The surface this binder covers is a patch of beta strands and adjoining loops on a DUF3599 family protein from Bacillales. It carries several lysines and arginines, interspersed with threonines, a tyrosine and some aliphatic side chains. The binder is a helical minibinder of 69 residues.

Target sequence: MITLYQDCIIIYEIGRDGYGKPIKKNEQFIKCRVKEKYQLVKDKSAKEVVSQLEIIISPDVDVKVDDKVEYEGLEYTIISLKITRNTIGEVVKKVIFV

Starting binder: SEEDELQLVIDTLIFLLKNGSASLEAIAQLVDKIDKAIKSGSVEVEMTEEQADAYDDAQDAVSDALDAS

Modelled complex:
């Protein structure tokens, strides 16, 4: 998407051993657009929390709640994810709240 | 030119959002024109930060309205 001119890193785990320890972490370097604003969002338990960054990413990027995002040298945990669709149901962007 | 026409669409979107007069249908139509131009790749799309923010807000408004219906 032409409006995604910033950079961030998505950090996610691929697997865990029999003790729950992560076996491998992957870093995905992506283009994004970061808006620095405080917003009330619902976490995975439907509890209202305040996010500090809104991060817009391409619909082709796979992310999940609890994945990590590194932006400007700081690491954040993804609180919630919004899928933005057009009138015919196509996903046009994803919005991460951290 | 095609570039000039697209810029007019983007500027019209910003105008409608700032003045609060736009129907959701009008906003959705303008967003769709911008999306088609971007997907086609036949026209170079350039946006200021303000234009990009307005485009983002318009996409959100359309998507939110669909979820609410």
């Amino acid at each position: 998407m032409i409006t995604l001119y910033q950079d961030c890193i998505i950090i996610y785990e691929i697997g865990r051993d029999g003790y729950g320890k992560p076996i491998k972490k992957n870093e995905q370097f992506i283009k994004c657009r970061v808006k620095e604003k405080y917003q009330l969002v619902k976490d995975k338990s439907a509890k209202e929390v305040v996010s500090q960054l809104e991060i817009i990413i391409s619909p082709d990027v796979d992310v999940k709640v609890d994945d990590k995002v590194e932006y400007e040298g700081l690491e954040y945990t993804i609180i919630s994810l919004k899928i933005t669709r057009n009138t015919i149901g196509e996903v046009v962007k994803k919005v991460i709240f951290v | 030119s095609e570039e000039d026409e697209l810029q007019l669409v983007i500027d019209t979107l910003i105008f409608l959002l700032k003045n609060g007069s736009a129907s959701l249908e009008a906003i959705a139509q303008l967003v769709d024109k911008i999306d088609k131009a971007i997907k086609s790749g036949s026209v170079e799309v350039e946006m200021t930060e303000e234009q990009a923010d307005a485009y983002d807000d318009a996409q959100d408004a359309v998507s939110d309205a669909l979820d609410a219906s």

At the start, most contacts come from the binder's third helix, which runs past target R33, K35 and K93 and on toward T84, R85 and T87. All structures and outcomes here are model predictions, and none has been checked by experiment. Each step makes one substitution in the baseline, meaning the best design so far, and only an improvement is carried forward.

The first step is E46V, at a binder loop glutamate with no steady target contact. The variant's predicted binding parallels the baseline. Valine finds no lasting partner either, which probably explains why losing the charge matters so little.

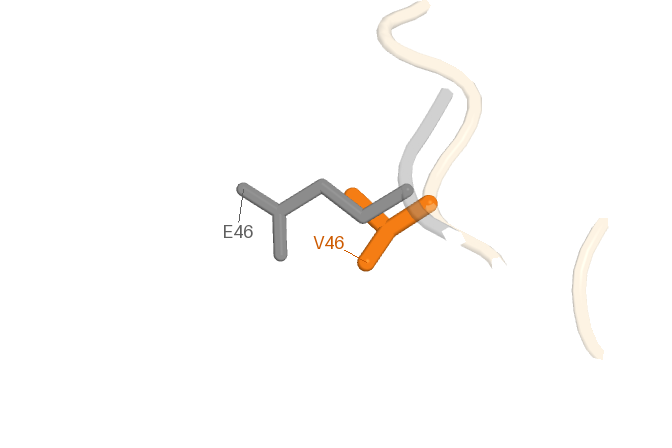
Binder E46V, with the old side chain gray and the new one orange; target residues, blue in these close-ups, are too distant to appear here. The close-ups each come from a single predicted structure, whose polar contacts are dashed; the text counts only contacts that most of the models share.

Next is I38L in helix 2, where the isoleucine rests against target I2. Engagement with the target will likely be preserved. Leucine keeps that contact, and binder Y55 settles against target T3. Either isomer seems able to supply this hydrophobic touch.

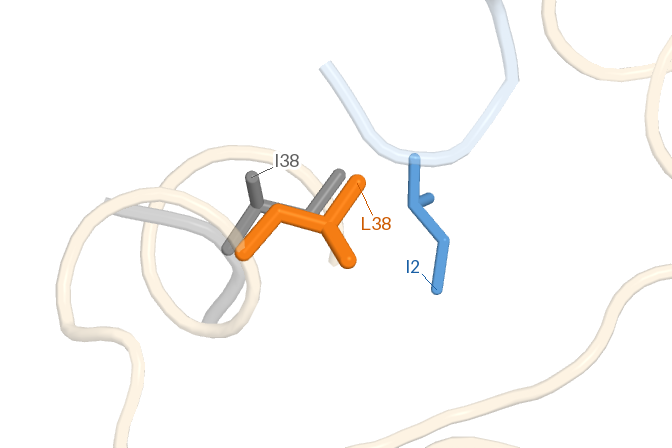
Binder I38L beside target I2.

L24I changes a helix 2 leucine that has no stable contact with the target. The binder is predicted to gain affinity, and this becomes the baseline. Isoleucine also stays off the target, although binder Y55 now meets target T3. That contact appeared with I38L too, without benefit, so the contacts do not explain the gain.

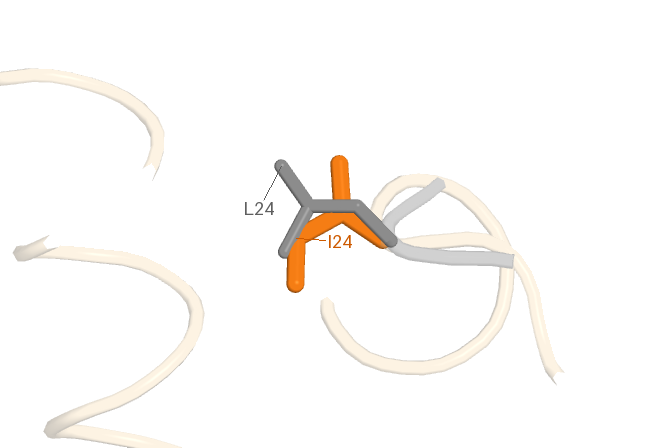
Binder L24I, with no target residue near enough to draw.

V45M replaces a binder loop valine lying against target I2. The computed effect on binding is neutral. Methionine only grazes I2, which suggests that close packing at this spot contributes little.

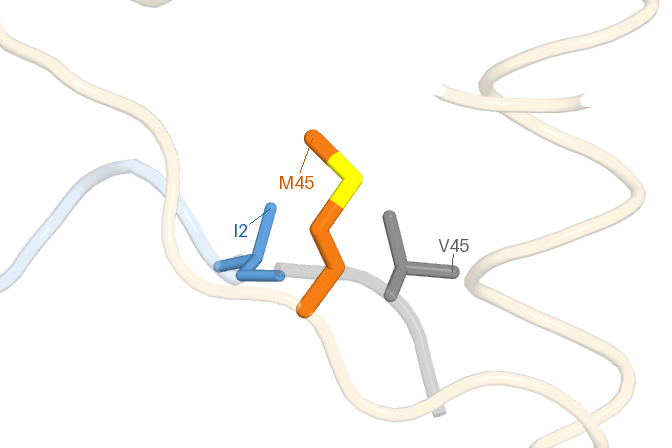
Binder V45M next to target I2.

E49R reverses the charge of a helix 3 glutamate that, in the current baseline, just brushes target Y5 and R33. There is reason to expect weaker binding. Arginine does lie against Y5, but it also brings a positive charge near R33, and the repulsion may outweigh the added packing.

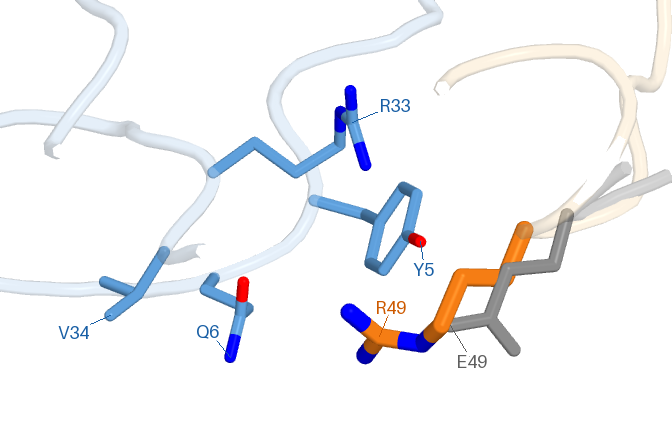
Binder E49R with target Y5, Q6, R33 and V34.

D64E lengthens a helix 3 aspartate that forms a salt bridge with target K82. Modelled binding is on a par with the baseline. The glutamate makes only slight contact with K82, but binder D60 picks up a bridge to that lysine, plausibly compensating.

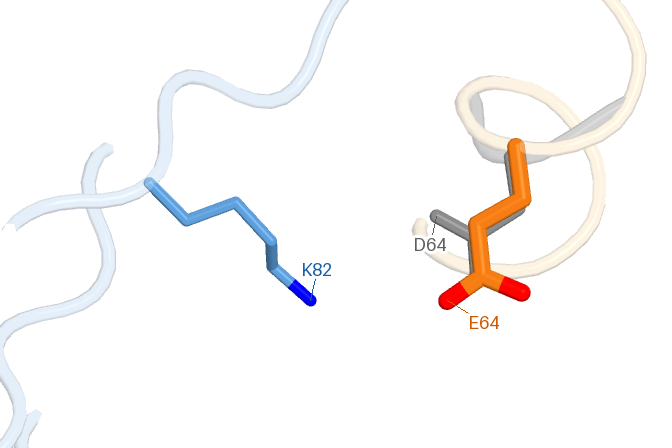
Binder D64E near target K82.

S63W puts tryptophan in place of a helix 3 serine that sits against target T84 and hydrogen bonds to the backbone of R85. Engagement is expected to be severely impaired. The variant cannot be placed on the target with confidence. A serine that reaches the target's backbone implies a close approach, probably too close for an indole ring.

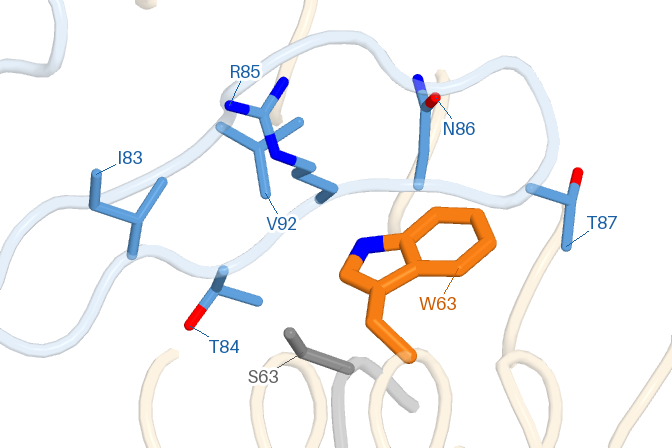
Binder S63W with target I83 through T87 and V92.

D60E extends a helix 3 aspartate that pairs with target K93 but also lies near the like charge of target E54. The prediction is parity in affinity with the baseline. Glutamate bridges both K82 and K93, hydrogen bonds to T84 and rests against T84 and K93, while binder D56 gains a bridge to K93. These additions bring no clear benefit, perhaps because ordering and desolvating a longer side chain has its own cost.

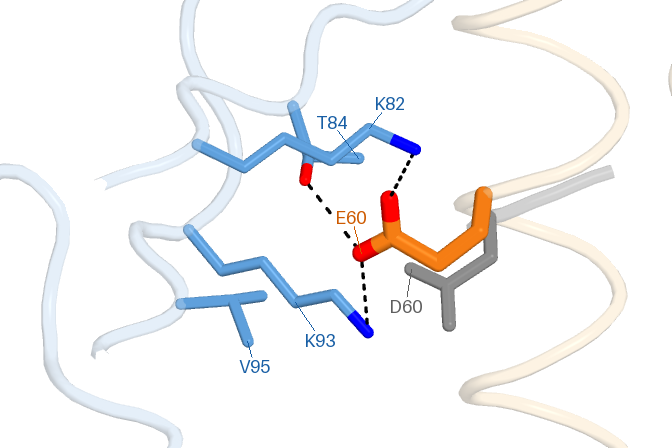
Binder D60E among target K82, T84, K93 and V95.

Q59Y swaps out a helix 3 glutamine that lies along target K93 and hydrogen bonds to it. The modelled effect is strongly unfavorable for binding. No reliable bound arrangement emerges, so the cause is uncertain, but a rigid aromatic ring may not fit where the slimmer, flexible amide does.

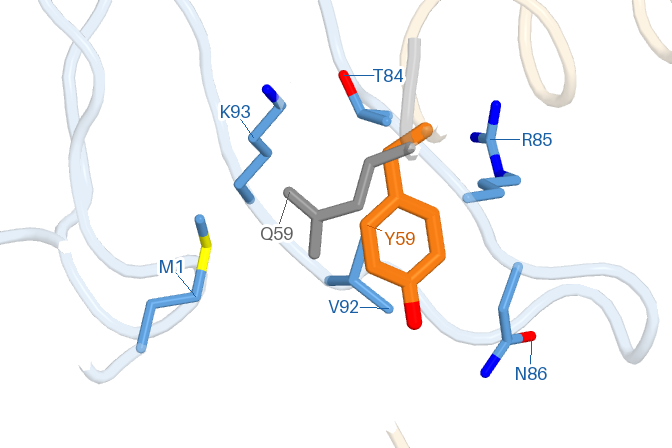
Binder Q59Y with target M1, T84, R85, N86, V92 and K93.

D56F replaces an aspartate in the middle of helix 3 that forms salt bridges with target R33 and K35, presses against K35 and I56, and makes a backbone hydrogen bond to K93. Binding is expected to be neither stronger nor weaker. Phenylalanine keeps the backbone bond and nestles among target M1, T3, R33, I56 and K93.

Its neighbors adjust too. Binder Q59 loses its hydrogen bond to K93 and meets V92, binder D60 gains links to K82 and T84, and binder Y55 and D57 let go of T3 and K35, respectively. New packing apparently offsets the lost charge pairs.

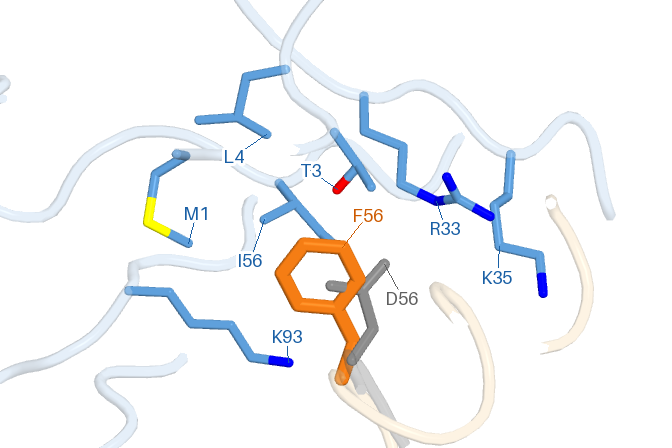
Binder D56F among target residues including M1, T3, R33, K35, I56 and K93.

V62K changes a helix 3 valine that only skims target R85 and T87. In the prediction, this variant falls far short of the baseline, and it has no dependable placement on the target. Lysine may be repelled by R85, or it may disturb the binder's own packing. Light contact evidently does not make a position free to change.

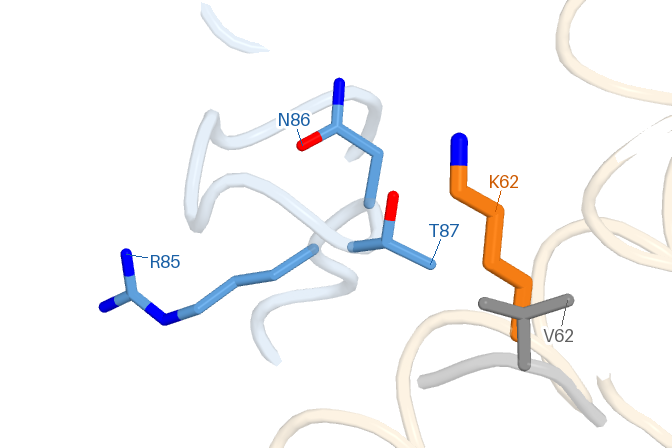
Binder V62K laid onto the earlier design's pose, with target R85, N86 and T87.

D56K returns to the binder aspartate that bridges target R33 and K35. Engagement is predicted to be greatly impaired, and no convincing complex results. Since phenylalanine is tolerated here, losing the acid is unlikely to be the whole cause. More probably, the trouble is a positive charge placed among target R33, K35 and K93.

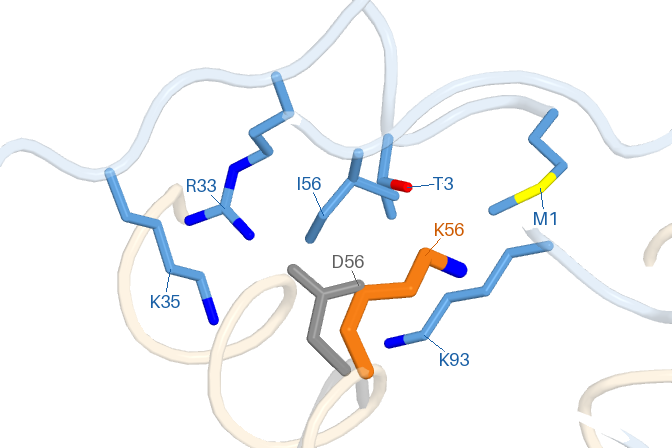
Binder D56K overlaid on the earlier design's pose, with target residues including R33, K35 and K93.

S63A removes the hydroxyl from the binder serine that contacts target T84 and the backbone of R85. The model indicates a loss in affinity relative to the baseline. Alanine cannot make the side-chain hydrogen bond and scarcely reaches either residue. Together with the tryptophan result, this suggests the site needs both small size and a hydrogen-bonding group.

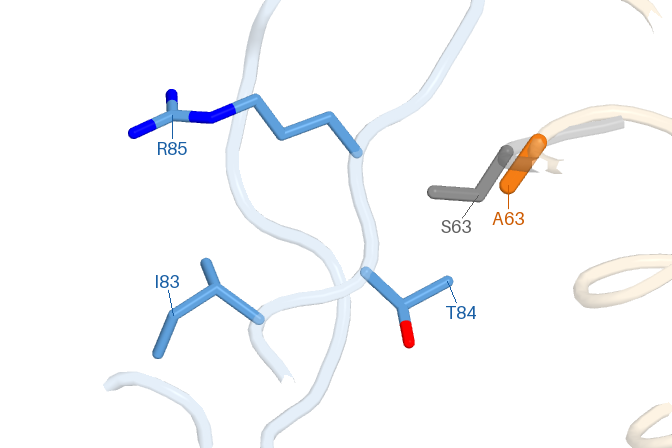
Binder S63A beside target I83, T84 and R85.

E49L puts a hydrophobic side chain in place of the binder glutamate at the fringe of target Y5 and R33. The computed effect is unfavorable for binding. Leucine leans on Y5 and makes a backbone hydrogen bond to R33, while binder L66 meets target N86 and binder D57 loses its bridge to K35. As with arginine, added packing does not seem to repay the loss of negative charge.

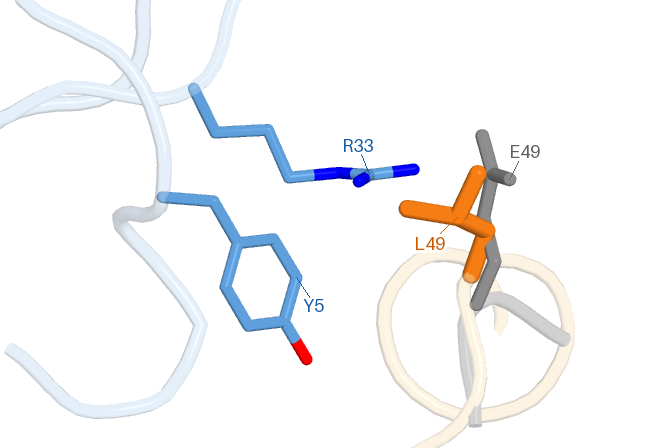
Binder E49L with target Y5 and R33.

E49D shortens that same glutamate near target Y5 and R33 while keeping its charge. Binding should be about as strong as before, according to the prediction. Aspartate hydrogen bonds to Y5 and has a backbone hydrogen bond to R33. Both acids fare better than arginine or leucine, so charge looks more important here than length.

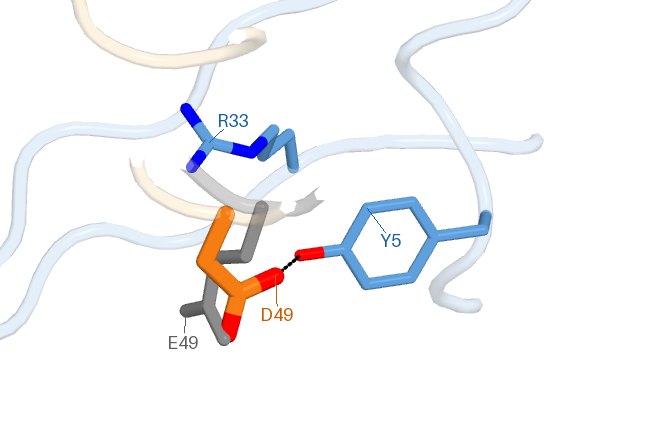
Binder E49D with target Y5 and R33.

A52N enlarges a helix 3 alanine that sits against target T3. The variant's computed binding matches the baseline. Asparagine lies against R33 instead, and binder M47 reaches target M1, but binder D53 loses its bridge to R33, and binder I38 and V45 come away from target I2. The gains and losses may simply cancel.

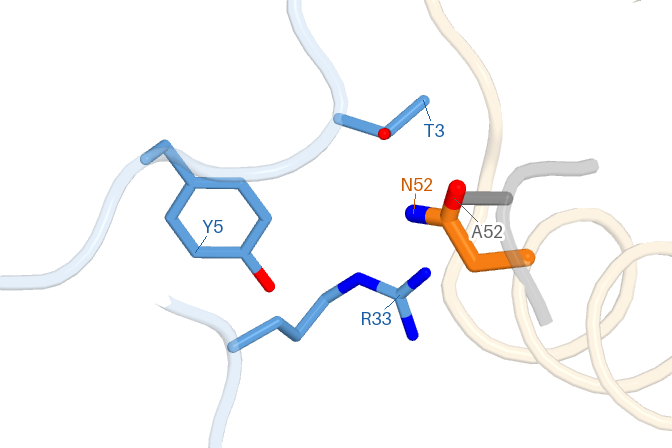
Binder A52N with target T3, Y5 and R33.

A58G strips the methyl group from a helix 3 alanine with no persistent target contact. Engagement is predicted to be enhanced, and the substitution joins L24I in the baseline. Glycine makes no steady contact either, and binder A52 loosens against target T3, so the contacts offer no explanation. Glycine usually destabilizes a helix, which makes this a poor result to generalize from.

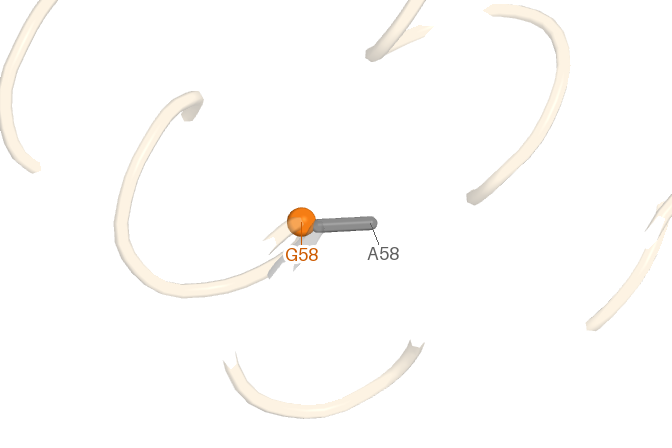
Binder A58G, with no target residue near enough to draw.

D53G removes a helix 3 aspartate that forms salt bridges with target R33 and K35. There is reason to expect much weaker binding, and the variant's position on the target becomes uncertain. Losing the bridges is a likely cause, though another glycine in a helix already carrying G58 could also contribute.

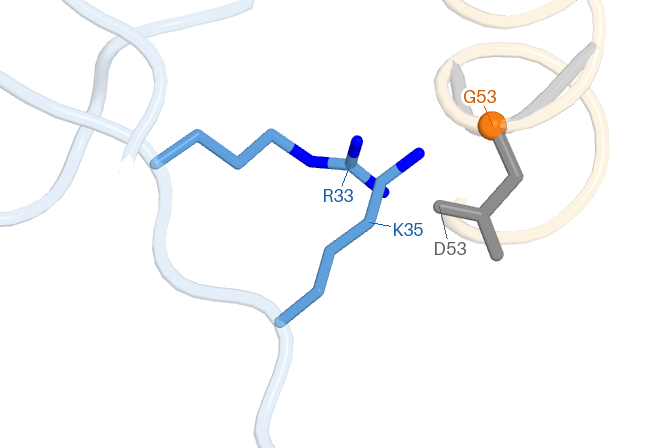
Binder D53G superimposed on the earlier design's pose, with target R33 and K35.

A52M replaces the binder alanine that now only brushes target T3 and R33. The predicted result is a gain in affinity over the baseline, and the substitution is kept. Methionine lies against T3, Y5 and R33 together. Its flexible, nonpolar chain probably fills space that alanine leaves open, and unlike asparagine in the earlier baseline, it leaves the bridge from binder D53 to R33 intact.

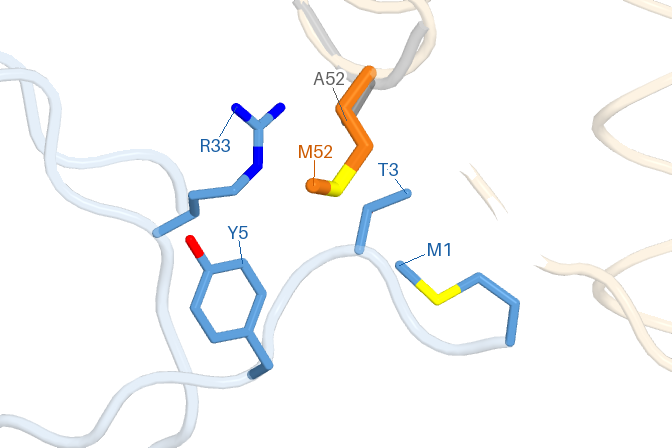
Binder A52M with target M1, T3, Y5 and R33.

The best design overall carries L24I, A52M and A58G. It is predicted to bind far better than the starting design, and its interface is modelled with confidence.

Final binder: SEEDELQLVIDTLIFLLKNGSASIEAIAQLVDKIDKAIKSGSVEVEMTEEQMDAYDDGQDAVSDALDAS

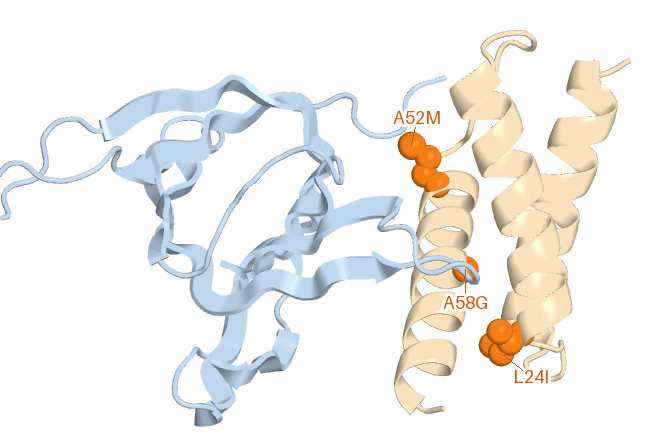
The whole final complex, with the target pale blue, the binder pale orange and the side chains that differ from the start as orange spheres.

For this target, the predictions favor a helix that presents acidic side chains to the basic strands. Binder D53 and D56 pair with target R33 and K35, D60 with K93, and D64 with K82. Either acid serves at binder positions 49, 60 and 64, and position 56 can trade its salt bridges for phenylalanine packing with no clear change.

Alongside those charges, the models favor methionine at 52 to cover target T3, Y5 and R33, glutamine at 59 against K93, and serine at 63 to reach the backbone of R85. Binder M47 and Y55 on target T3, and L66 on T87, complete the interface, though none of them is varied here. Isoleucine at 24 and glycine at 58 help without steady target contact and may be specific to this scaffold.

The predictions argue against positive charge at binder positions 49, 56 and 62, bulky aromatics at 59 and 63, and glycine in place of the aspartate at 53. They also favor keeping the negative charge at 49 and the hydroxyl at 63.